Q: The target is an HNH endonuclease, or possibly one domain of it: MDKPHNGGKWTPARFHSFIKSALRRASMRWPPKHEVKKAARVERGKYLCNGCGEIVPASIKKDGKRKSNVHVDHVVPVIDPAKGFVSWDDTIERMFCEAGDLQVLCTACHAEVTAEERLIAKERKQLEKNNNDRSL

The starting nanobody, numbered sequentially along its chain, is: QVQLVESGGGLVRPGGSLRLSCAASGSPIKNFMFGWYRQAPGKQRELVARILRNGRTHYADSVKGRFTISRDNAKNAVYLQMNSLKPEDTAVYYCNAVDPLEGDEEYWGQGTQVTVSS

Here is the predicted structure of the unmutated complex.
């Protein structure tokens, strides 16, 4: 496998993933995410989920541990699951979108949206693999 | 674990209608998202419609305005109403269930044949 990055140690995919992770960490401090989360709060420890429409607790107990039950989600996925990665400009525009394109979801609704995105991406990758096999 | 059984397929003339049913057993469907997929001979299986736990839906462009997916959690069933059927809708239709909280495990039915022909 070709390894053009990090002195011959990293594939293009490894390098891409490294940069994407840095962008994701930066997006955690994106002010519109804080604004959307604040706007979804109905009282101390209670938030409105834009997925199911229920008022949910800010945390839940899972496997004996208290975990967040409030997730700020991109209404338009950062990577379009049907197309995959298009460009860094497209990714940055989606990742650092305005508050109108962000929503607050409980863990159950967030898991469902993520599962749907994974299914779409799985179908895209299978189609790409089949087309490549036919071209050979 | 959930088992899925499709029904309602058959032979119909172009312009006709069919209603597919997906009966689930083994678990309440309220925790699952569902999809209808179809596979024509020599073609890859493709998504037709999806319905989330909250009732939100998504449709393939080729069926928008003609097909409607719905769920009835009390009857533990999912439906696909197919109107204005065309010969290109001919395929085996499969019901798919996904539990998003249990590692995205997929469950499939055996399929039901839909044939649209003069």
């Amino acid at each position: 496998m070709d390894k053009p990055h990090n002195g011959g140690k990293w594939t293009p995919a490894r390098f891409h993933s490294f940069i994407k992770s840095a962008l994701r960490r930066a997006s955690m401090r994106w002010p519109p995410k804080h604004e959307v989360k604040k706007a979804a709060r109905v009282e101390r420890g209670k938030y409105l989920c834009n997925g199911c429409g229920e008022i949910v607790p800010a945390s839940i107990k899972k496997d004996g541990k208290r975990k967040s039950n409030v997730h700020v989600d991109h209404v338009v996925p950062v990577i379009d699951p049907a197309k995959g990665f298009v460009s860094w400009d497209d990714t940055i525009e989606r990742m650092f979108c305005e508050a109108g394109d962000l929503q607050v979801l409980c863990t159950a609704c967030h898991a469902e949206v993520t599962a749907e995105e994974r299914l779409i991406a799985k179908e895209r990758k299978q189609l790409e693999k089949n087309n490549n096999d036919r071209s050979l | 674990q959930v088992q899925l059984v499709e029904s309602g397929g058959g032979l119909v003339r172009p312009g006709g209608s069919l209603r597919l049913s997906c009966a689930a057993s083994g678990s309440p469907i309220k925790n699952f998202m569902f999809g209808w997929y179809r596979q024509a001979p020599g073609k890859q299986r493709e998504l037709v419609a999806r319905i989330l736990r909250n009732g939100r839906t998504h449709y393939a462009d080729s069926v928008k305005g003609r097909f409607t997916i719905s769920r009835d959690n009390a009857k533990n069933a999912v439906y696909l109403q197919m109107n204005s059927l065309k010969p290109e809708d001919t395929a085996v239709y499969y019901c798919n269930a996904v539990d998003p909280l249990e590692g995205d495990e997929e469950y499939w039915g055996q399929g039901t044949q839909v044939t649209v022909s003069s």

A: Every structure and binding outcome discussed here is computed, not measured.

Q: What happens with L to N at position 52, D to N at 104 and E to D at 106?

A: The modelled interaction gets much weaker, with no reliable pose. Originally, L52 in CDR2 touches target E112, while D104 and E106 in CDR3 form salt bridges with target R118 and K122. Lost hydrophobic contact, charge or reach could each matter.

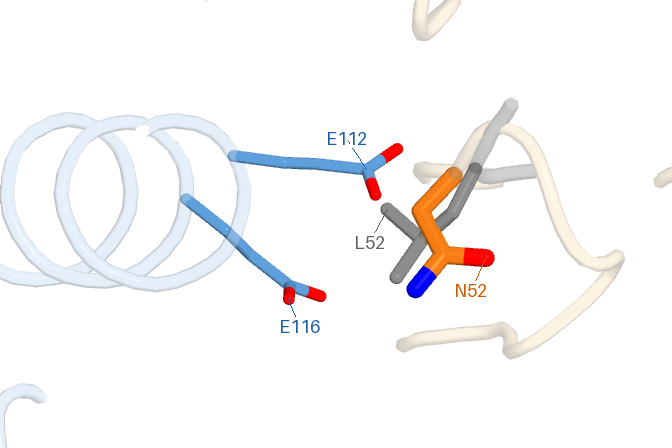
L to N at 52 near target E112 and E116, with old side chains gray, new ones orange and target residues blue. The close-ups each come from a single predicted structure, whose polar contacts are dashed; the text goes by what most predictions agree on, which may be fewer bonds.

Q: And M to F at 33, L to Y at 52 and L to A at 101?

A: The calculation strongly disfavors them and finds no dependable arrangement. M33 in CDR1 normally rests against target E112 and E116, and L101 in CDR3 against target A108. Two side chains grow and one shrinks, so the cause is unresolved.

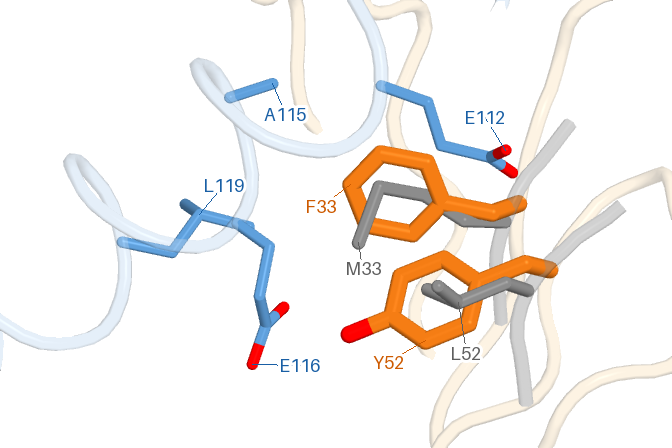
M to F at 33 and L to Y at 52, with target E112, A115, E116 and L119.

Q: What about R to P at 50 with D to I at 104?

A: This is predicted to be very damaging, leaving the pose uncertain. R50 in CDR2 lies against target E116 and L119. Proline removes that long side chain and may distort the strand, while isoleucine cannot keep D104's salt bridge.

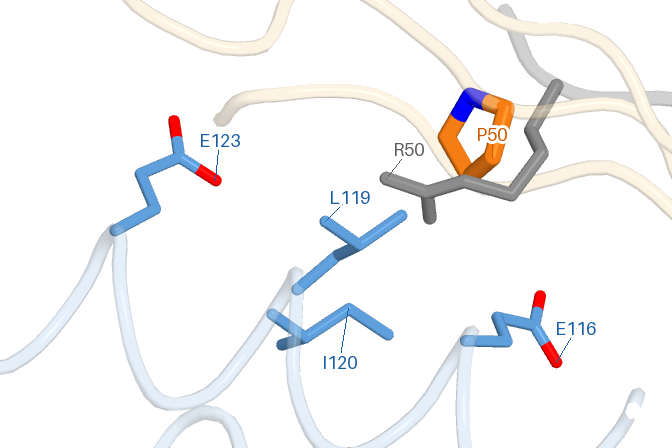
R to P at 50, with target E116, L119, I120 and E123.

Q: Suppose M becomes R at 33 and D becomes E at 104?

A: The modelled interaction weakens sharply, and no clear pose emerges. Glutamate preserves the charge at 104, and arginine might seem suited to the target glutamates near 33, so charge matching alone does not explain this.

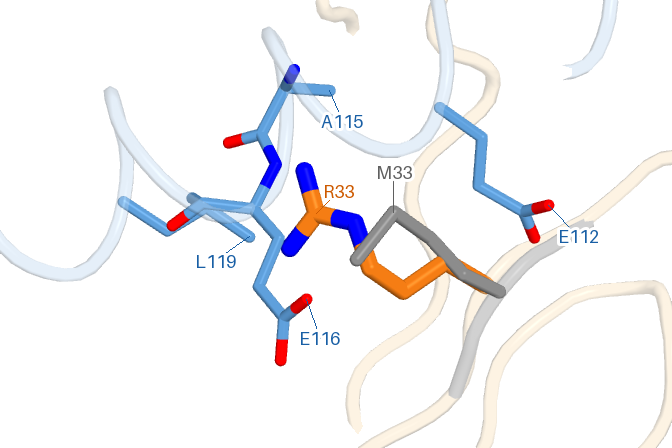
M to R at 33, overlaid on the earlier pose, with target E112, A115, E116 and L119.

Q: How do R to N at 50 and L to N at 101 fare?

A: They are heavily disfavored by the calculation, with no trustworthy placement. Short, polar asparagine may replace neither R50's reach toward target L119 nor L101's hydrophobic contact with target A108.

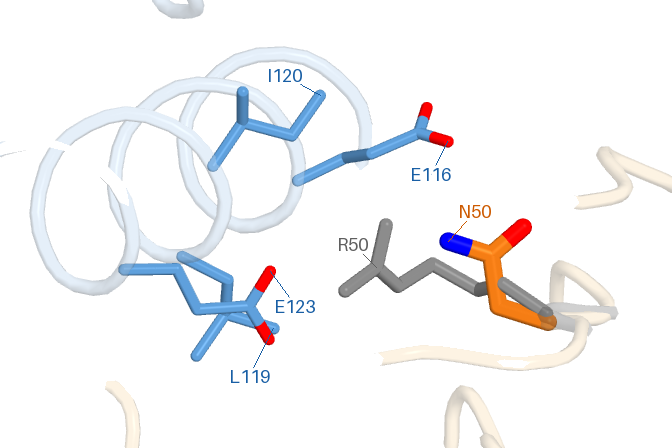
R to N at 50, overlaid on the earlier pose, with target E116, L119, I120 and E123.

Q: Take M to F at 33, L to N at 52 and R to P at 53.

A: The combination is predicted to be damaging, and its pose is unreliable. R53 in CDR2 ordinarily hydrogen-bonds to target A108's backbone and holds target E112 through both a salt bridge and a backbone hydrogen bond. Proline lacks the charge and the backbone NH, though the other edits may contribute.

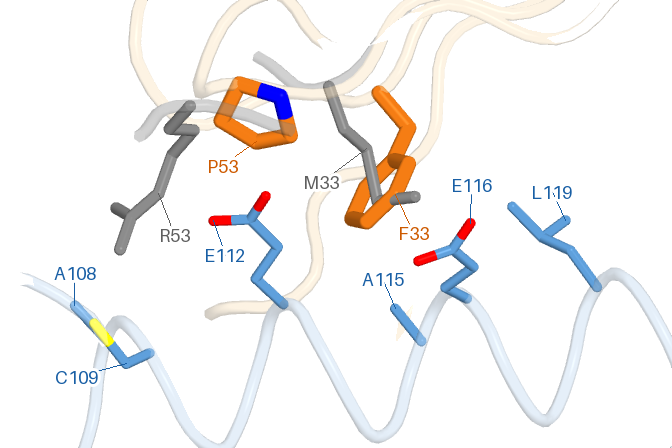
M to F at 33 and R to P at 53, with target A108, C109, E112, A115, E116 and L119.

Q: What of P to Y at 100 and D to F at 104?

A: These CDR3 edits are predicted to be tolerated, without improvement, and are not kept. Y100 retains proline's contacts with target A111 and E112, reaches A115 and hydrogen-bonds to E112. F104 covers target A115, R118 and L119. Losing D104's salt bridge and R53's hydrogen bond to target A108 may offset those gains.

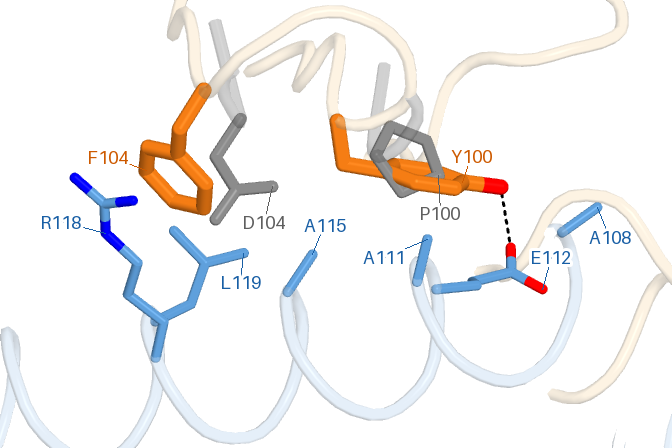
P to Y at 100 and D to F at 104, with target A108, A111, E112, A115, R118 and L119.

Q: And R to G at 53 alone?

A: The modelled interaction gets weaker, with no settled pose. Glycine gives up the side chain that contacts target A108 and pairs with E112, suggesting it helps anchor CDR2.

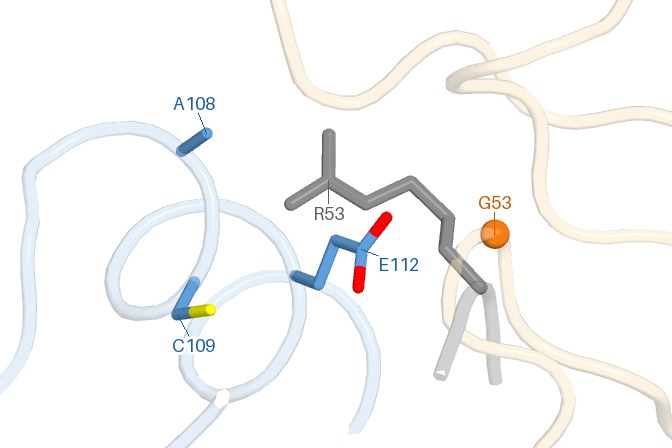
R to G at 53, with target A108, C109 and E112.

Q: What does R to G at 50 do?

A: It is predicted to be highly damaging, and the binder has no convincing placement. Removing R50 probably leaves a gap over target E116 and L119, and its loss could account for the earlier results with proline and asparagine.

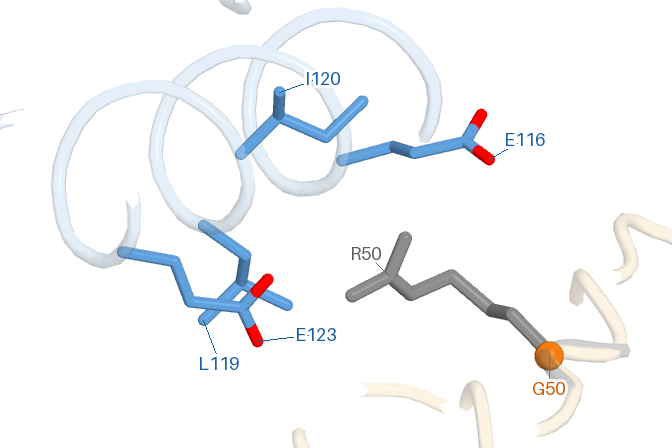
R to G at 50, overlaid on the earlier pose, with target E116, L119, I120 and E123.

Q: How about R to G at 53 with L to M at 101?

A: The calculation disfavors the pair, leaving the pose in doubt. Methionine keeps 101 hydrophobic but apparently cannot compensate for the missing salt bridge to target E112.

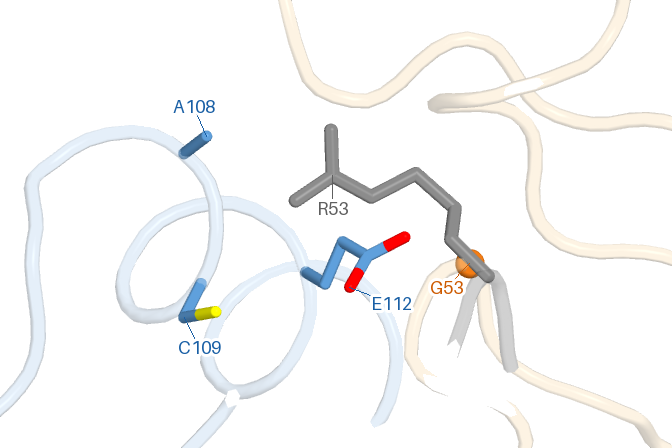
R to G at 53, with target A108, C109 and E112.

Q: Consider R to Y at 53, R to I at 56 and L to P at 101.

A: A much weaker interaction is modelled, without a credible pose. R53 and R56 in CDR2 normally pair with target E112 and E116. Neutralizing both plausibly hurts, and proline may also reshape CDR3.

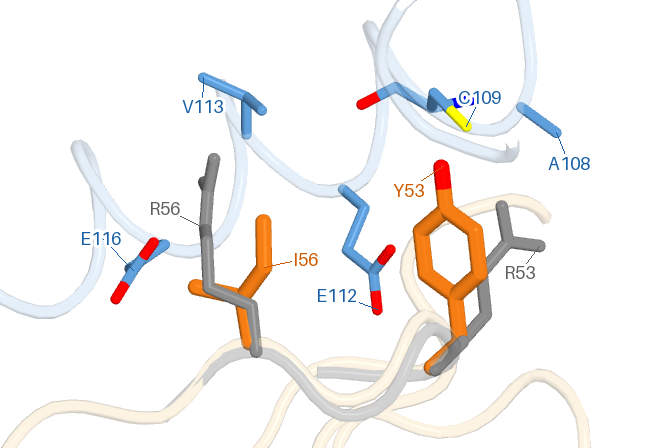
R to Y at 53 and R to I at 56, overlaid on the earlier pose, with target A108, C109, E112, V113 and E116.

Q: And M to K at 33, R to F at 50 and L to N at 52?

A: This variant is strongly disfavored by the calculation and cannot be placed reliably. All three original residues touch target E112 or E116. Losing R50 may be enough, but the effects cannot be separated.

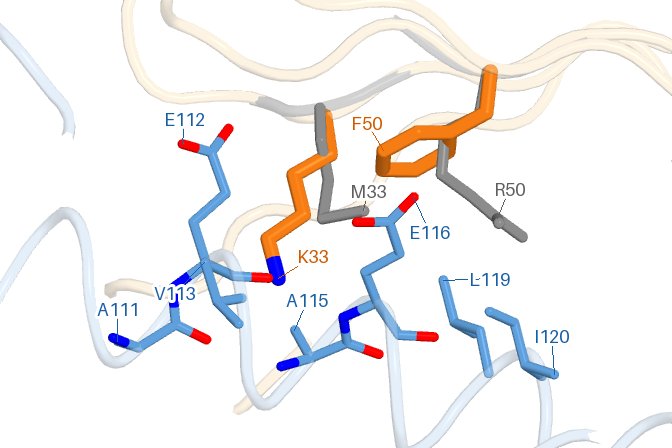
R to F at 50 and M to K at 33, overlaid on the earlier pose, with target A111, E112, V113, A115, E116, L119 and I120.

Q: What follows from H to R at 58 and D to P at 104?

A: The pair is predicted to be advantageous and becomes the best design so far. H58 in CDR2 only grazes target E116, whereas the longer, positive arginine forms a salt bridge with it. P104 hardly meets target R118, so the old bridge there appears dispensable in this setting. Either edit may contribute.

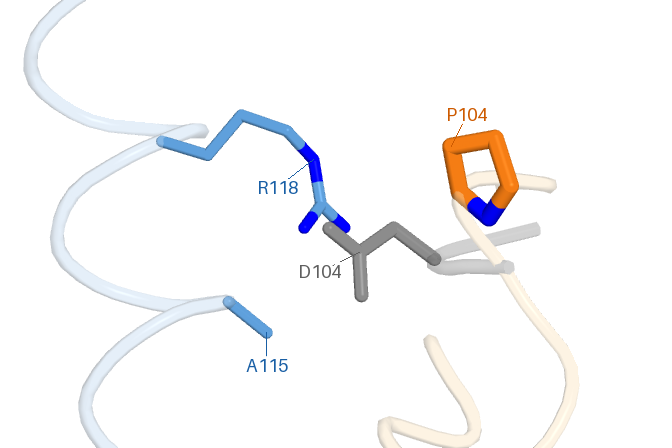
D to P at 104, with target A115 and R118.

Q: From there, what about M to F at 33 and G to L at 103?

A: The modelled interaction is essentially unchanged, so neither is kept. M33 touches target A115 and E116 in this background, while F33 touches E112, A115 and L119, seemingly an even trade. In CDR3, G103 skims target R118 and L103 finds no lasting contact.

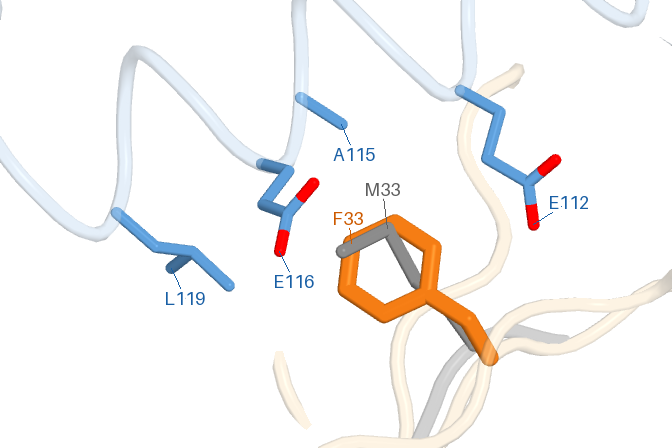
M to F at 33, with target E112, A115, E116 and L119.

Q: And L to F at 52, N to R at 54 and G to L at 103?

A: The calculation favors this variant, and all three edits join the best design so far. The broader F52 extends from target E112 to E116. R54 in CDR2 trades a hydrogen bond to target G51's backbone for contact with target C52 and a salt bridge to target E54. L103 now rests on target A115 and R118. Together these seem to outweigh losses elsewhere, including the hydrogen bonds from Y37 to target E123 and from R53 to target A108.

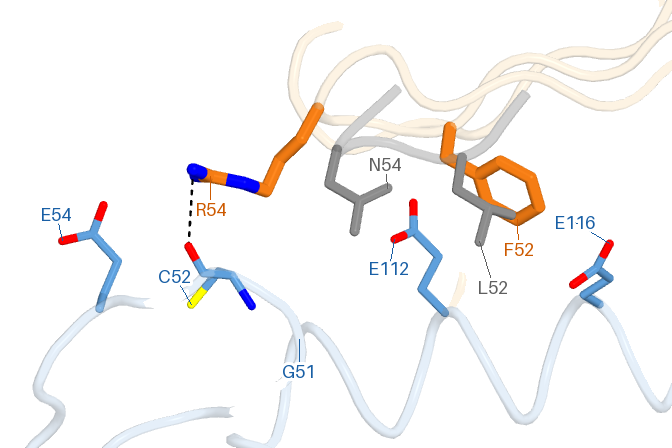
L to F at 52 and N to R at 54, with target G51, C52, E54, E112 and E116.

Q: What does L to F at 103 do?

A: The modelled interaction gets stronger, and the edit is carried forward. Phenylalanine keeps the contacts with target A115 and R118 and adds L119, probably covering more of the helix's nonpolar surface. R56 regains its salt bridge to target E116, while R54 loses its bridge to target E54.

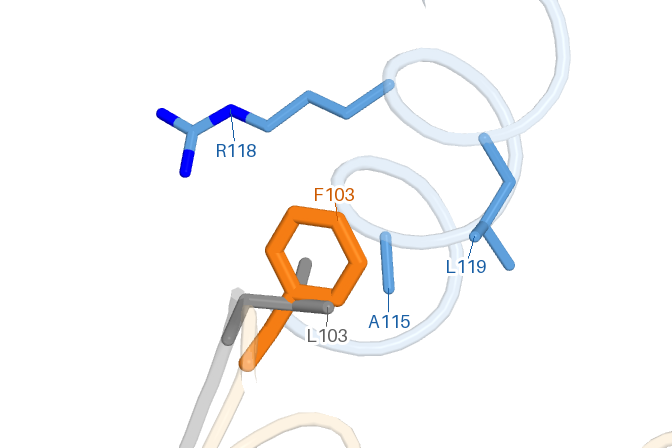
L to F at 103, with target A115, R118 and L119.

Q: And R to P at 53 in this background?

A: It is predicted to be damaging and is dropped. Proline still touches target E112 but loses the salt bridge, the backbone hydrogen bond and the contact with target A108, which likely explains the decline.

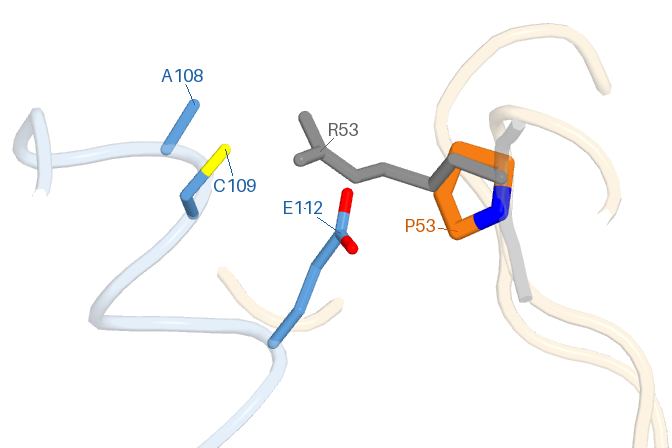
R to P at 53, with target A108, C109 and E112.

Q: Which design is best overall?

A: The one with F52, R54, R58, F103 and P104, which the calculation favors far above the start, though its interface is predicted with only moderate confidence: QVQLVESGGGLVRPGGSLRLSCAASGSPIKNFMFGWYRQAPGKQRELVARIFRRGRTRYADSVKGRFTISRDNAKNAVYLQMNSLKPEDTAVYYCNAVDPLEFPEEYWGQGTQVTVSS

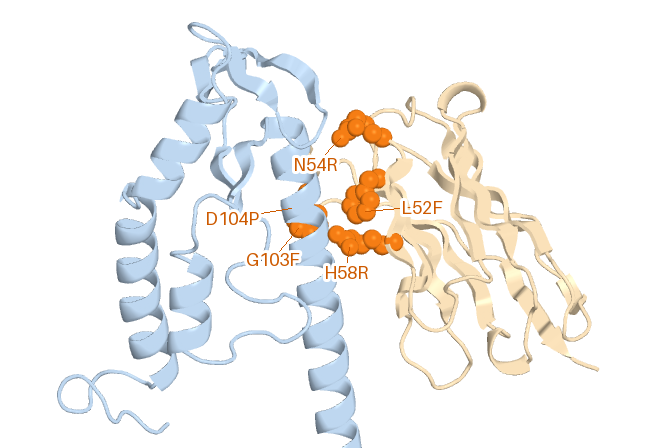
The final complex, with the target pale blue, the binder pale orange and side chains that differ from the start as orange spheres.

Q: What does this target want from a binder?

A: The predictions favor positive side chains facing its acidic helix surface: R53 at target E112, and R56 and R58 at E116. They also favor keeping the long R50 against target L119 and adding an aromatic ring at 103 over A115, R118 and L119. F52 and R54 belong to the preferred combination, although neither is assessed alone.

Around this core, the model has nonpolar M33, P100 and L101 against the helix, E106 paired with target K122, and framework Y37 and Q44 hydrogen-bonding to target E123 and N130. Position 104 need not be acidic. The predictions argue against replacing R50 or R53, and every variant with asparagine at 52 or a positive charge at 33 is disfavored, though always alongside other edits.